The target was a SWIM-type domain-containing protein from Oscillatoriales. Its binding site consisted mainly of strands and loops, with hydrophobic side chains set among polar and charged ones.

Target sequence: MSKSAIATAANSGLGFYSSPLVEPETPKISPLISQSIKLENIDTIGSGNTPRLVYQTSAGRCSRLVSKADFARIWSCFLSIRGVKHSRILEINITDHSLIIQTNQGTVAVDKNQAKMFLSRYNRVALEPLQVRLIPQGAVVWNPDHHTLSLVKSGGCTCEDWRYRQTICKHQIAAQLCQMPSD

The starting design was a 69-residue minibinder: NLSKEERDRIRAIAEGEMRILFMMIDAIEKNGDMSEEEKDRATRIIWKIMEGYIKILLRLEEMDEEEEQ

Modelled complex:
């Protein structure tokens, strides 16, 4: 036991029998779409170029508008998980093949297929009761309905989605949202 | 030195134990017969045990990364 850990235990008044309680957090987002979906396309509509999600349901093809502010927050989350330094998103241009994200510290292009997968996982975070506990090494993410757990750490996650597919998983998204300012 | 197979077995055991501990925390939080003070005390004890398993899992991740290099 390190001297720092011993000093901390001595100062707590409860000694070494307890540690600070890590309170669970739930990501504070509303679902973009009220069900789990696979996106067909991401485009814009109107003179203001409002982002639009296009998806298929059992009742047919549907679409949903996303405010520019919400869209910027979503892609700020993406950039943060990928380790891309930025403090503000200036503009997002949607082309046939890519999202072009302009930030105050550079521009990033995201392949549209990757963007669709990320948005689907982002939406799922809002639909699932994920509990996030932030720890010095990252986060522990618990799903009480399925009794599943994942450790989110720098550069990755212990879940199968990350380990086998090397794609950003819902656990990374949930952990990142709990670390971001709400606005 | 632990083989990959031994690391996978230890990981599965640690994760299984952590799932049980989280289910206990969930049950404590739903217990209408416990005061908030009692819930906090019980959860702190469980979380202390949880920290041990977290350290094991993180060390296993470090070992996996070392072998990959």
């Amino acid at each position: 036991m390190s001297k720092s850990a011993i000093a901390t235990a001595a100062n707590s008044g409860l000694g070494f029998y307890s540690s600070p309680l890590v309170e669970p957090e739930t990501p504070k987002i509303s679902p973009l779409i009220s069900q789990s979906i696979k996106l067909e396309n991401i485009d814009t509509i109107g003179s203001g170029n409002t982002p639009r999600l296009v998806y298929q349901t059992s009742a047919g093809r549907c679409s949903r508008l996303v405010s520019k502010a919400d869209f910027a927050r979503i892609w700020s989350c993406f950039l943060s998980i990928r380790g891309v330094k930025h403090s503000r998103i200036l503009e997002i241009n949607i082309t046939d093949h890519s999202l072009i994200i302009q930030t105050n510290q550079g521009t990033v292009a995201v392949d549209k297929n990757q963007a669709k997968m990320f948005l689907s996982r982002y939406n799922r975070v809002a639909l699932e009761p994920l509990q996030v506990r932030l720890i010095p090494q990252g986060a522990v993410v618990w799903n009480p309905d399925h009794h599943t757990l994942s450790l989110v750490k720098s550069g990755g996650c212990t879940c199968e989605d990350w380990r086998y597919r090397q794609t950003i998983c819902k656990h990374q998204i949930a952990a990142q949202l709990c670390q971001m300012p709400s606005d | 030195n632990l083989s990959k197979e031994e690391r996978d077995r230890i990981r599965a055991i640690a994760e299984g134990e952590m799932r049980i501990l989280f289910m206990m925390i969930d049950a404590i939080e739903k217990n209408g017969d416990m005061s908030e003070e009692e819930k906090d005390r019980a959860t702190r004890i469980i979380w202390k045990i949880m920290e041990g398993y977290i350290k094991i899992l993180l060390r296993l991740e470090e070992m996996d990364e070392e072998e990959e290099q």

Helix 1 of the binder lay against target residues R133, V140, W142, H147 and L149, while helix 2 ran from the target's L21 loop across to K153 and T158. Effects on binding were judged by computer from modelled interfaces, so neither structures nor outcomes were measured.

## Design 1: position 55

The first substitution was K to T at position 55, and its predicted effect was positive. Neither side chain at this helix 2 position kept in contact with the target, so the contacts did not explain the gain. This design became the current lead.

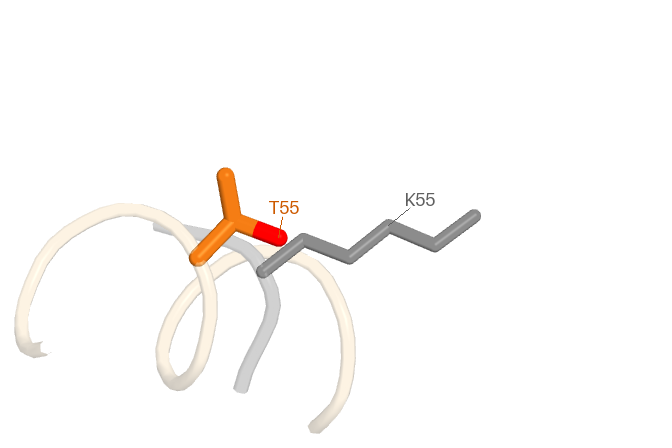
K to T at position 55, with the old side chain gray and the new one orange; target residues, blue in close-ups, are too distant to appear. Each close-up shows one of several predicted models, with close polar atoms joined by dashes; the text counts only contacts that most of the models share.

## Design 2: position 29

With E to R at position 29, the modelled interface deteriorated sharply. The glutamate in helix 1 had no steady partner, whereas arginine formed a salt bridge with target E23. However, the binder shifted, separating its F22 from target R133 and its W47 from target V22. The lost aromatic packing probably outweighed the new charge pair.

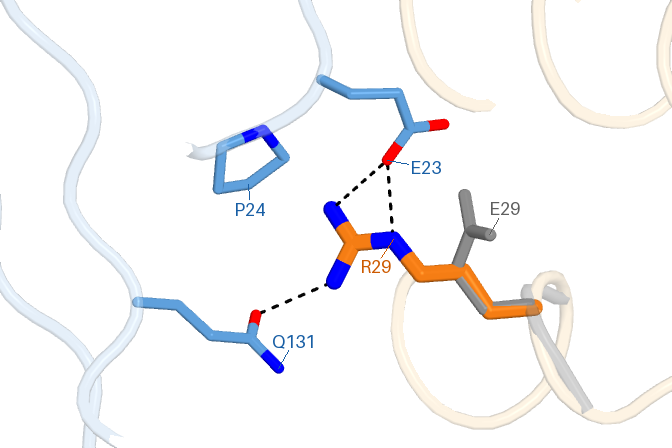
E to R at position 29, with the old binder laid onto the new pose beside target E23, P24 and Q131.

## Design 3: position 51

Changing E to D at position 51 greatly reduced predicted binding. Glutamate had only grazed target S19; the shorter aspartate paired with target R133 in an altered pose. Binder F22 lost its packing on target R133 and V140, and binder M23 left target W142, suggesting that the salt bridge came at the expense of helix 1.

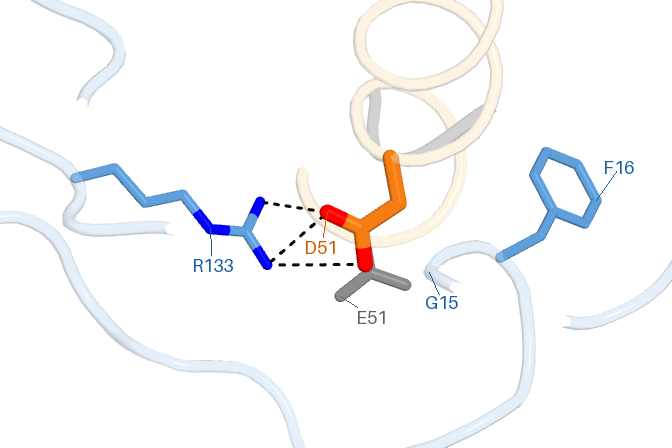
E to D at position 51, with the old binder laid onto the new pose near target G15, F16 and R133.

## Design 4: position 47

The design carrying W to F at position 47 underperformed badly in silico. Tryptophan had rested against target V22 and R133, and with phenylalanine the binder could not be placed reliably. The smaller ring may have covered too little of this surface to seat helix 2.

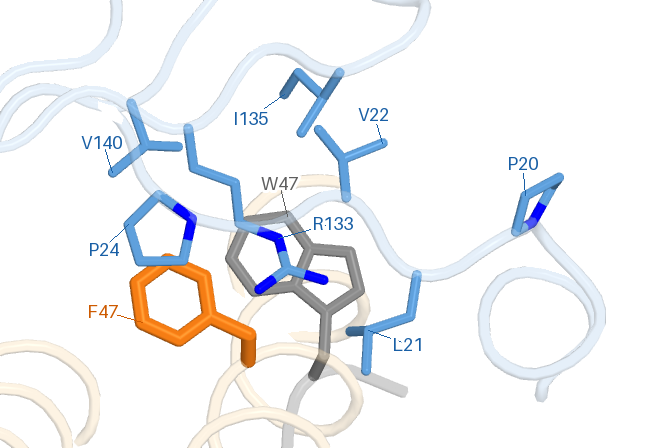
W to F at position 47, among target residues including L21, V22, R133 and I135.

## Design 5: position 26

The predicted effect of D to E at position 26 was negative. Both acids hydrogen-bonded to target W142, so the contacts alone gave no explanation. Glutamate's extra methylene may have made the same bond harder to hold in a favorable geometry.

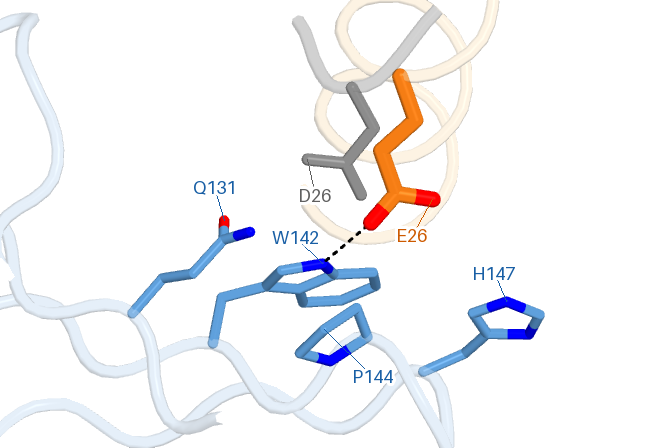
D to E at position 26, near target Q131, W142, P144 and H147.

## Design 6: position 58

With L to F at position 58, the modelled interface improved. In the current lead, leucine had touched target Q137 and K153; phenylalanine kept these and also reached I135 and L151. Binder W47 added packing on target L21 and I135, although binder R19 left target H147. The larger ring appeared to fill a partly hydrophobic patch more fully, and F58 joined T55 in the current lead.

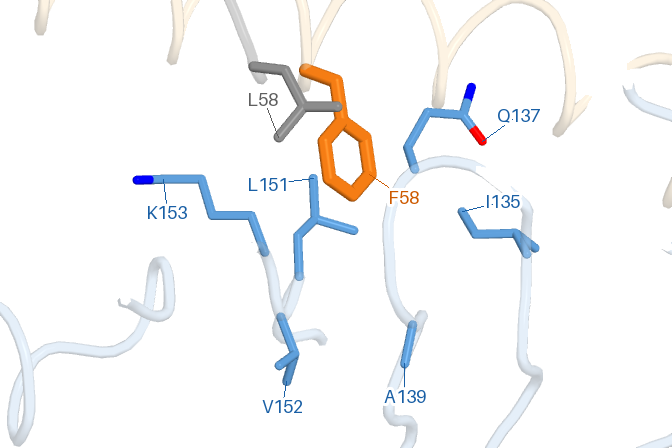
L to F at position 58, among target residues including I135, Q137, L151 and K153.

## Design 7: position 29

The substitution E to R at position 29, now made alongside F58, reduced predicted binding. Arginine again replaced an unengaged glutamate with a salt bridge to target E23, and again the binder moved. Charge contacts elsewhere became more favorable, but binder F22 lost target R133 and binder W47 lost target I135. Packing once more seemed to matter most.

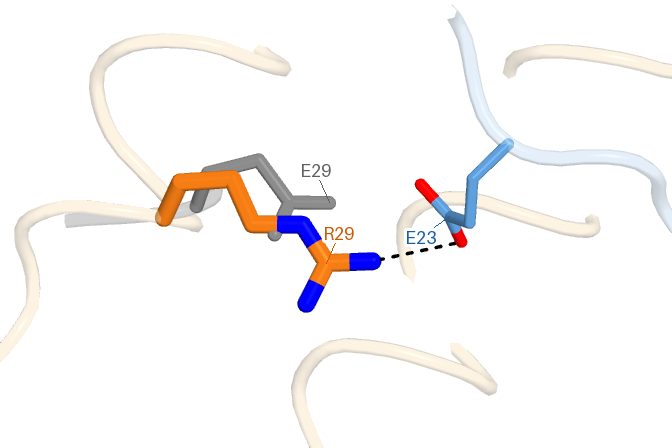
E to R at position 29, beside target E23.

## Design 8: position 51

Repeating E to D at position 51 on the current lead had a strongly negative predicted effect. Light contact with target S19 and P20 gave way to a salt bridge with target R133. As the pose changed, binder F22 and M23 parted from target R133 and W142, respectively. F58 evidently did not protect helix 1 from this rearrangement.

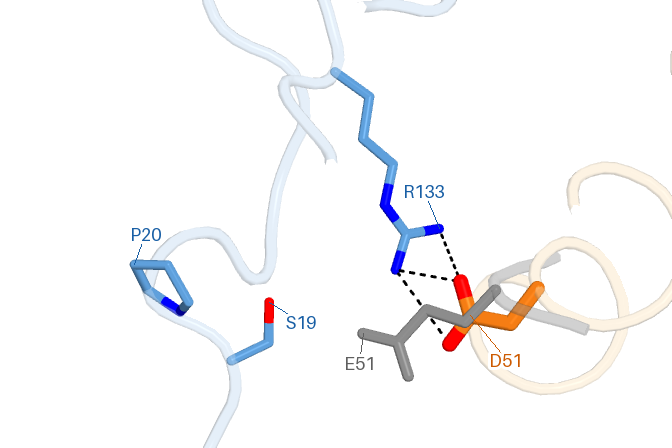
E to D at position 51, near target S19, P20 and R133.

## Design 9: position 44

Predicted binding was reduced by R to T at position 44. Arginine had lain against target L21, whereas threonine met target S19 instead. Arginine's long aliphatic stem can act as a hydrophobic surface, and the short, branched threonine probably could not replace it beside the leucine.

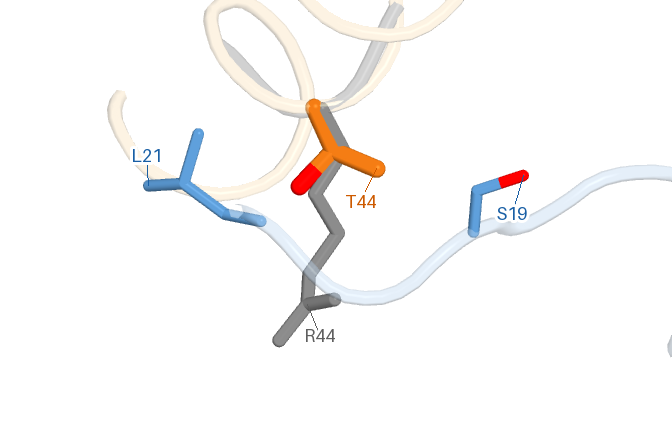
R to T at position 44, with the old binder laid onto the new pose beside target S19 and L21.

## Design 10: position 47

After W to Y at position 47, the modelled interface deteriorated markedly. Tyrosine retained the target's loop residues L21 and V22 but lost its strand residues R133 and I135. Together with the phenylalanine result, this suggested that tryptophan's fused rings were needed to span loop and strand.

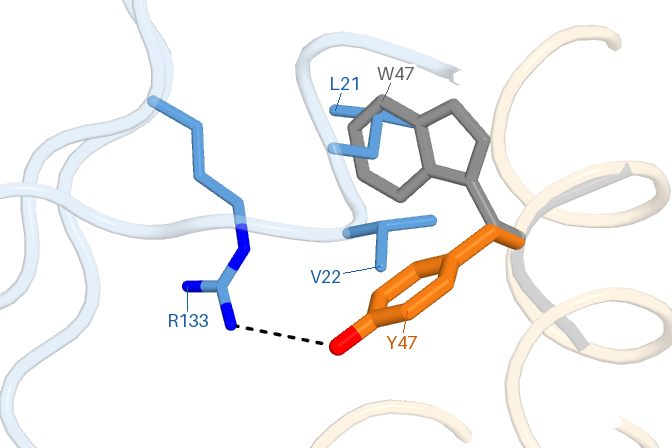
W to Y at position 47, with the old binder laid onto the new pose near target L21, V22 and R133.

## Design 11: position 58

The design with F to M at position 58 underperformed the current lead in silico. Methionine kept target Q137, L151 and K153 but, like the earlier leucine, missed I135. A broad, rigid ring seemed to suit this patch better than either nonaromatic side chain.

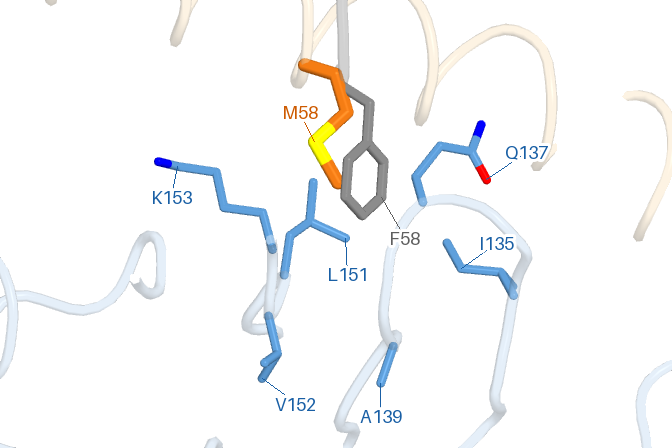
F to M at position 58, among target residues including I135, Q137, L151 and K153.

## Design 12: position 22

The substitution F to D at position 22 severely reduced predicted binding. Phenylalanine had nestled among target R133, V140, W142 and L149; with aspartate, no dependable arrangement of the complex emerged. Burying a small, charged group in these largely nonpolar surroundings was probably costly, even with an arginine nearby.

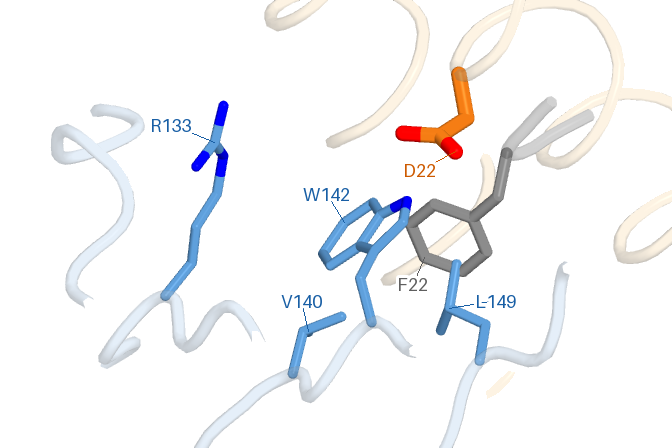
F to D at position 22, among target R133, V140, W142 and L149.

## Design 13: position 22

For F to Q at position 22, the predicted effect was also strongly negative. The binder's placement was again uncertain, leaving no new contacts to interpret. Because glutamine is neutral, charge alone could not explain both results, and the missing ring against target V140, W142 and L149 was a likelier common cause.

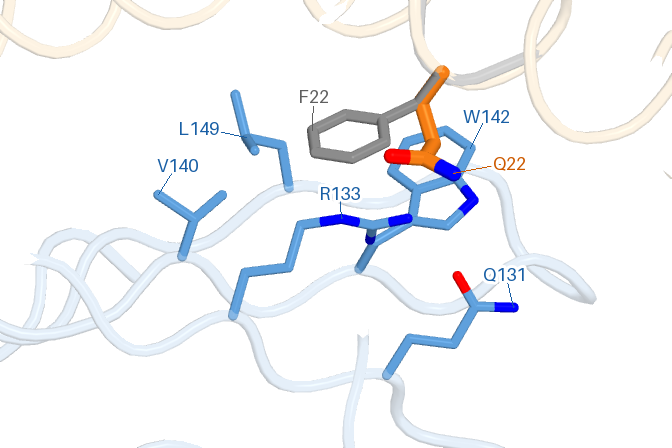
F to Q at position 22, with the variant laid onto the earlier pose near target Q131, R133, V140, W142 and L149.

## Design 14: position 51

With E to L at position 51, the design underperformed by a wide margin in silico. Glutamate had brushed target S19 and P20, while leucine only skimmed S19. The binder shifted, its W47 losing target I135 and its E61 exchanging packing on target K153 for a salt bridge. The faint contacts at position 51 did not explain so large an effect, although both replacements tried there disturbed the pose.

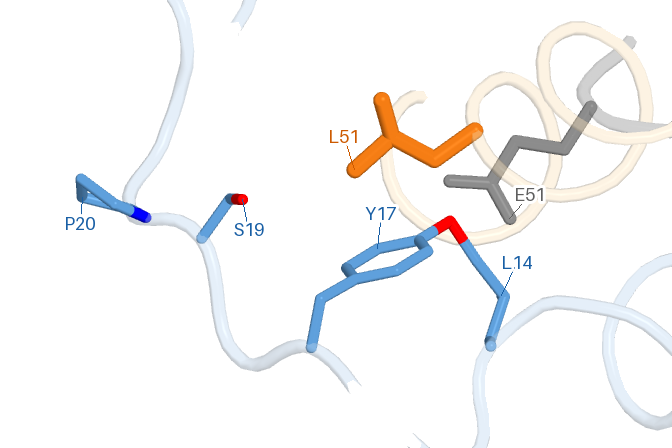
E to L at position 51, near target L14, Y17, S19 and P20.

## Design 15: position 22

Changing F to Y at position 22 made the modelled interface deteriorate greatly. Tyrosine hydrogen-bonded to target Q131 and R133 but lost V140. In the shifted pose, binder D26 also lost its hydrogen bond to target W142, and binder I54 left target V140. Accommodating the hydroxyl apparently cost more than the new polar contacts returned, and the current lead stood.

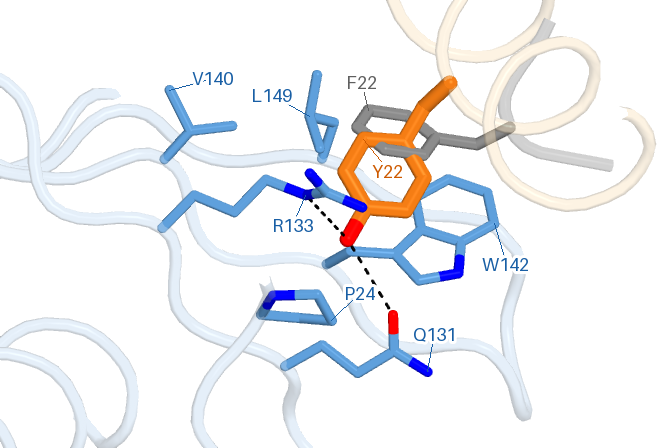
F to Y at position 22, among target residues including Q131, R133, V140 and W142.

## The final design and the target's preferences

The best design overall combined K to T at position 55 with L to F at position 58. It outperformed the starting design in silico, and its interface was predicted with confidence.

Final sequence: NLSKEERDRIRAIAEGEMRILFMMIDAIEKNGDMSEEEKDRATRIIWKIMEGYITILFRLEEMDEEEEQ

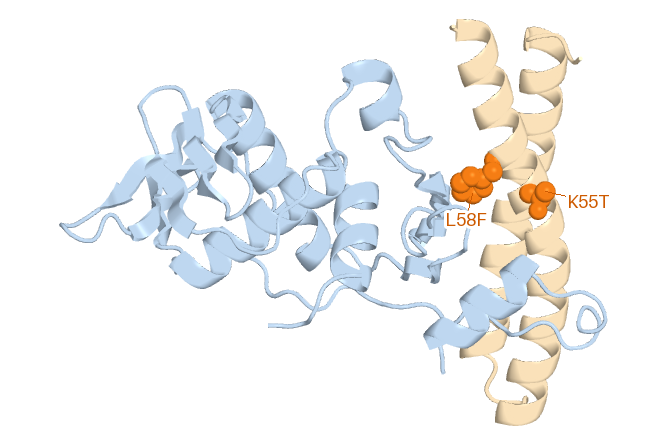
The final complex, with the target pale blue, the binder pale orange and the substituted binder side chains T55 and F58 as orange spheres.

The predictions favored an interface carried by aromatic binder residues: phenylalanine at 22 against target R133, V140, W142 and L149; tryptophan at 47 spanning target L21, V22, R133 and I135; and phenylalanine at 58 reaching target I135 and L151. Around these, they preferred the short aspartate at 26 for hydrogen bonding to target W142 and the long arginine at 44 against target L21. Glutamate at 51 and threonine at 55 were also favored, for less evident reasons.

The changes to avoid, according to the predictions, were polar groups at binder position 22, smaller rings at 47 and loss of the ring at 58. New salt bridges from positions 29 and 51 were also disfavored, probably because they came with a shifted pose that disturbed the aromatic packing.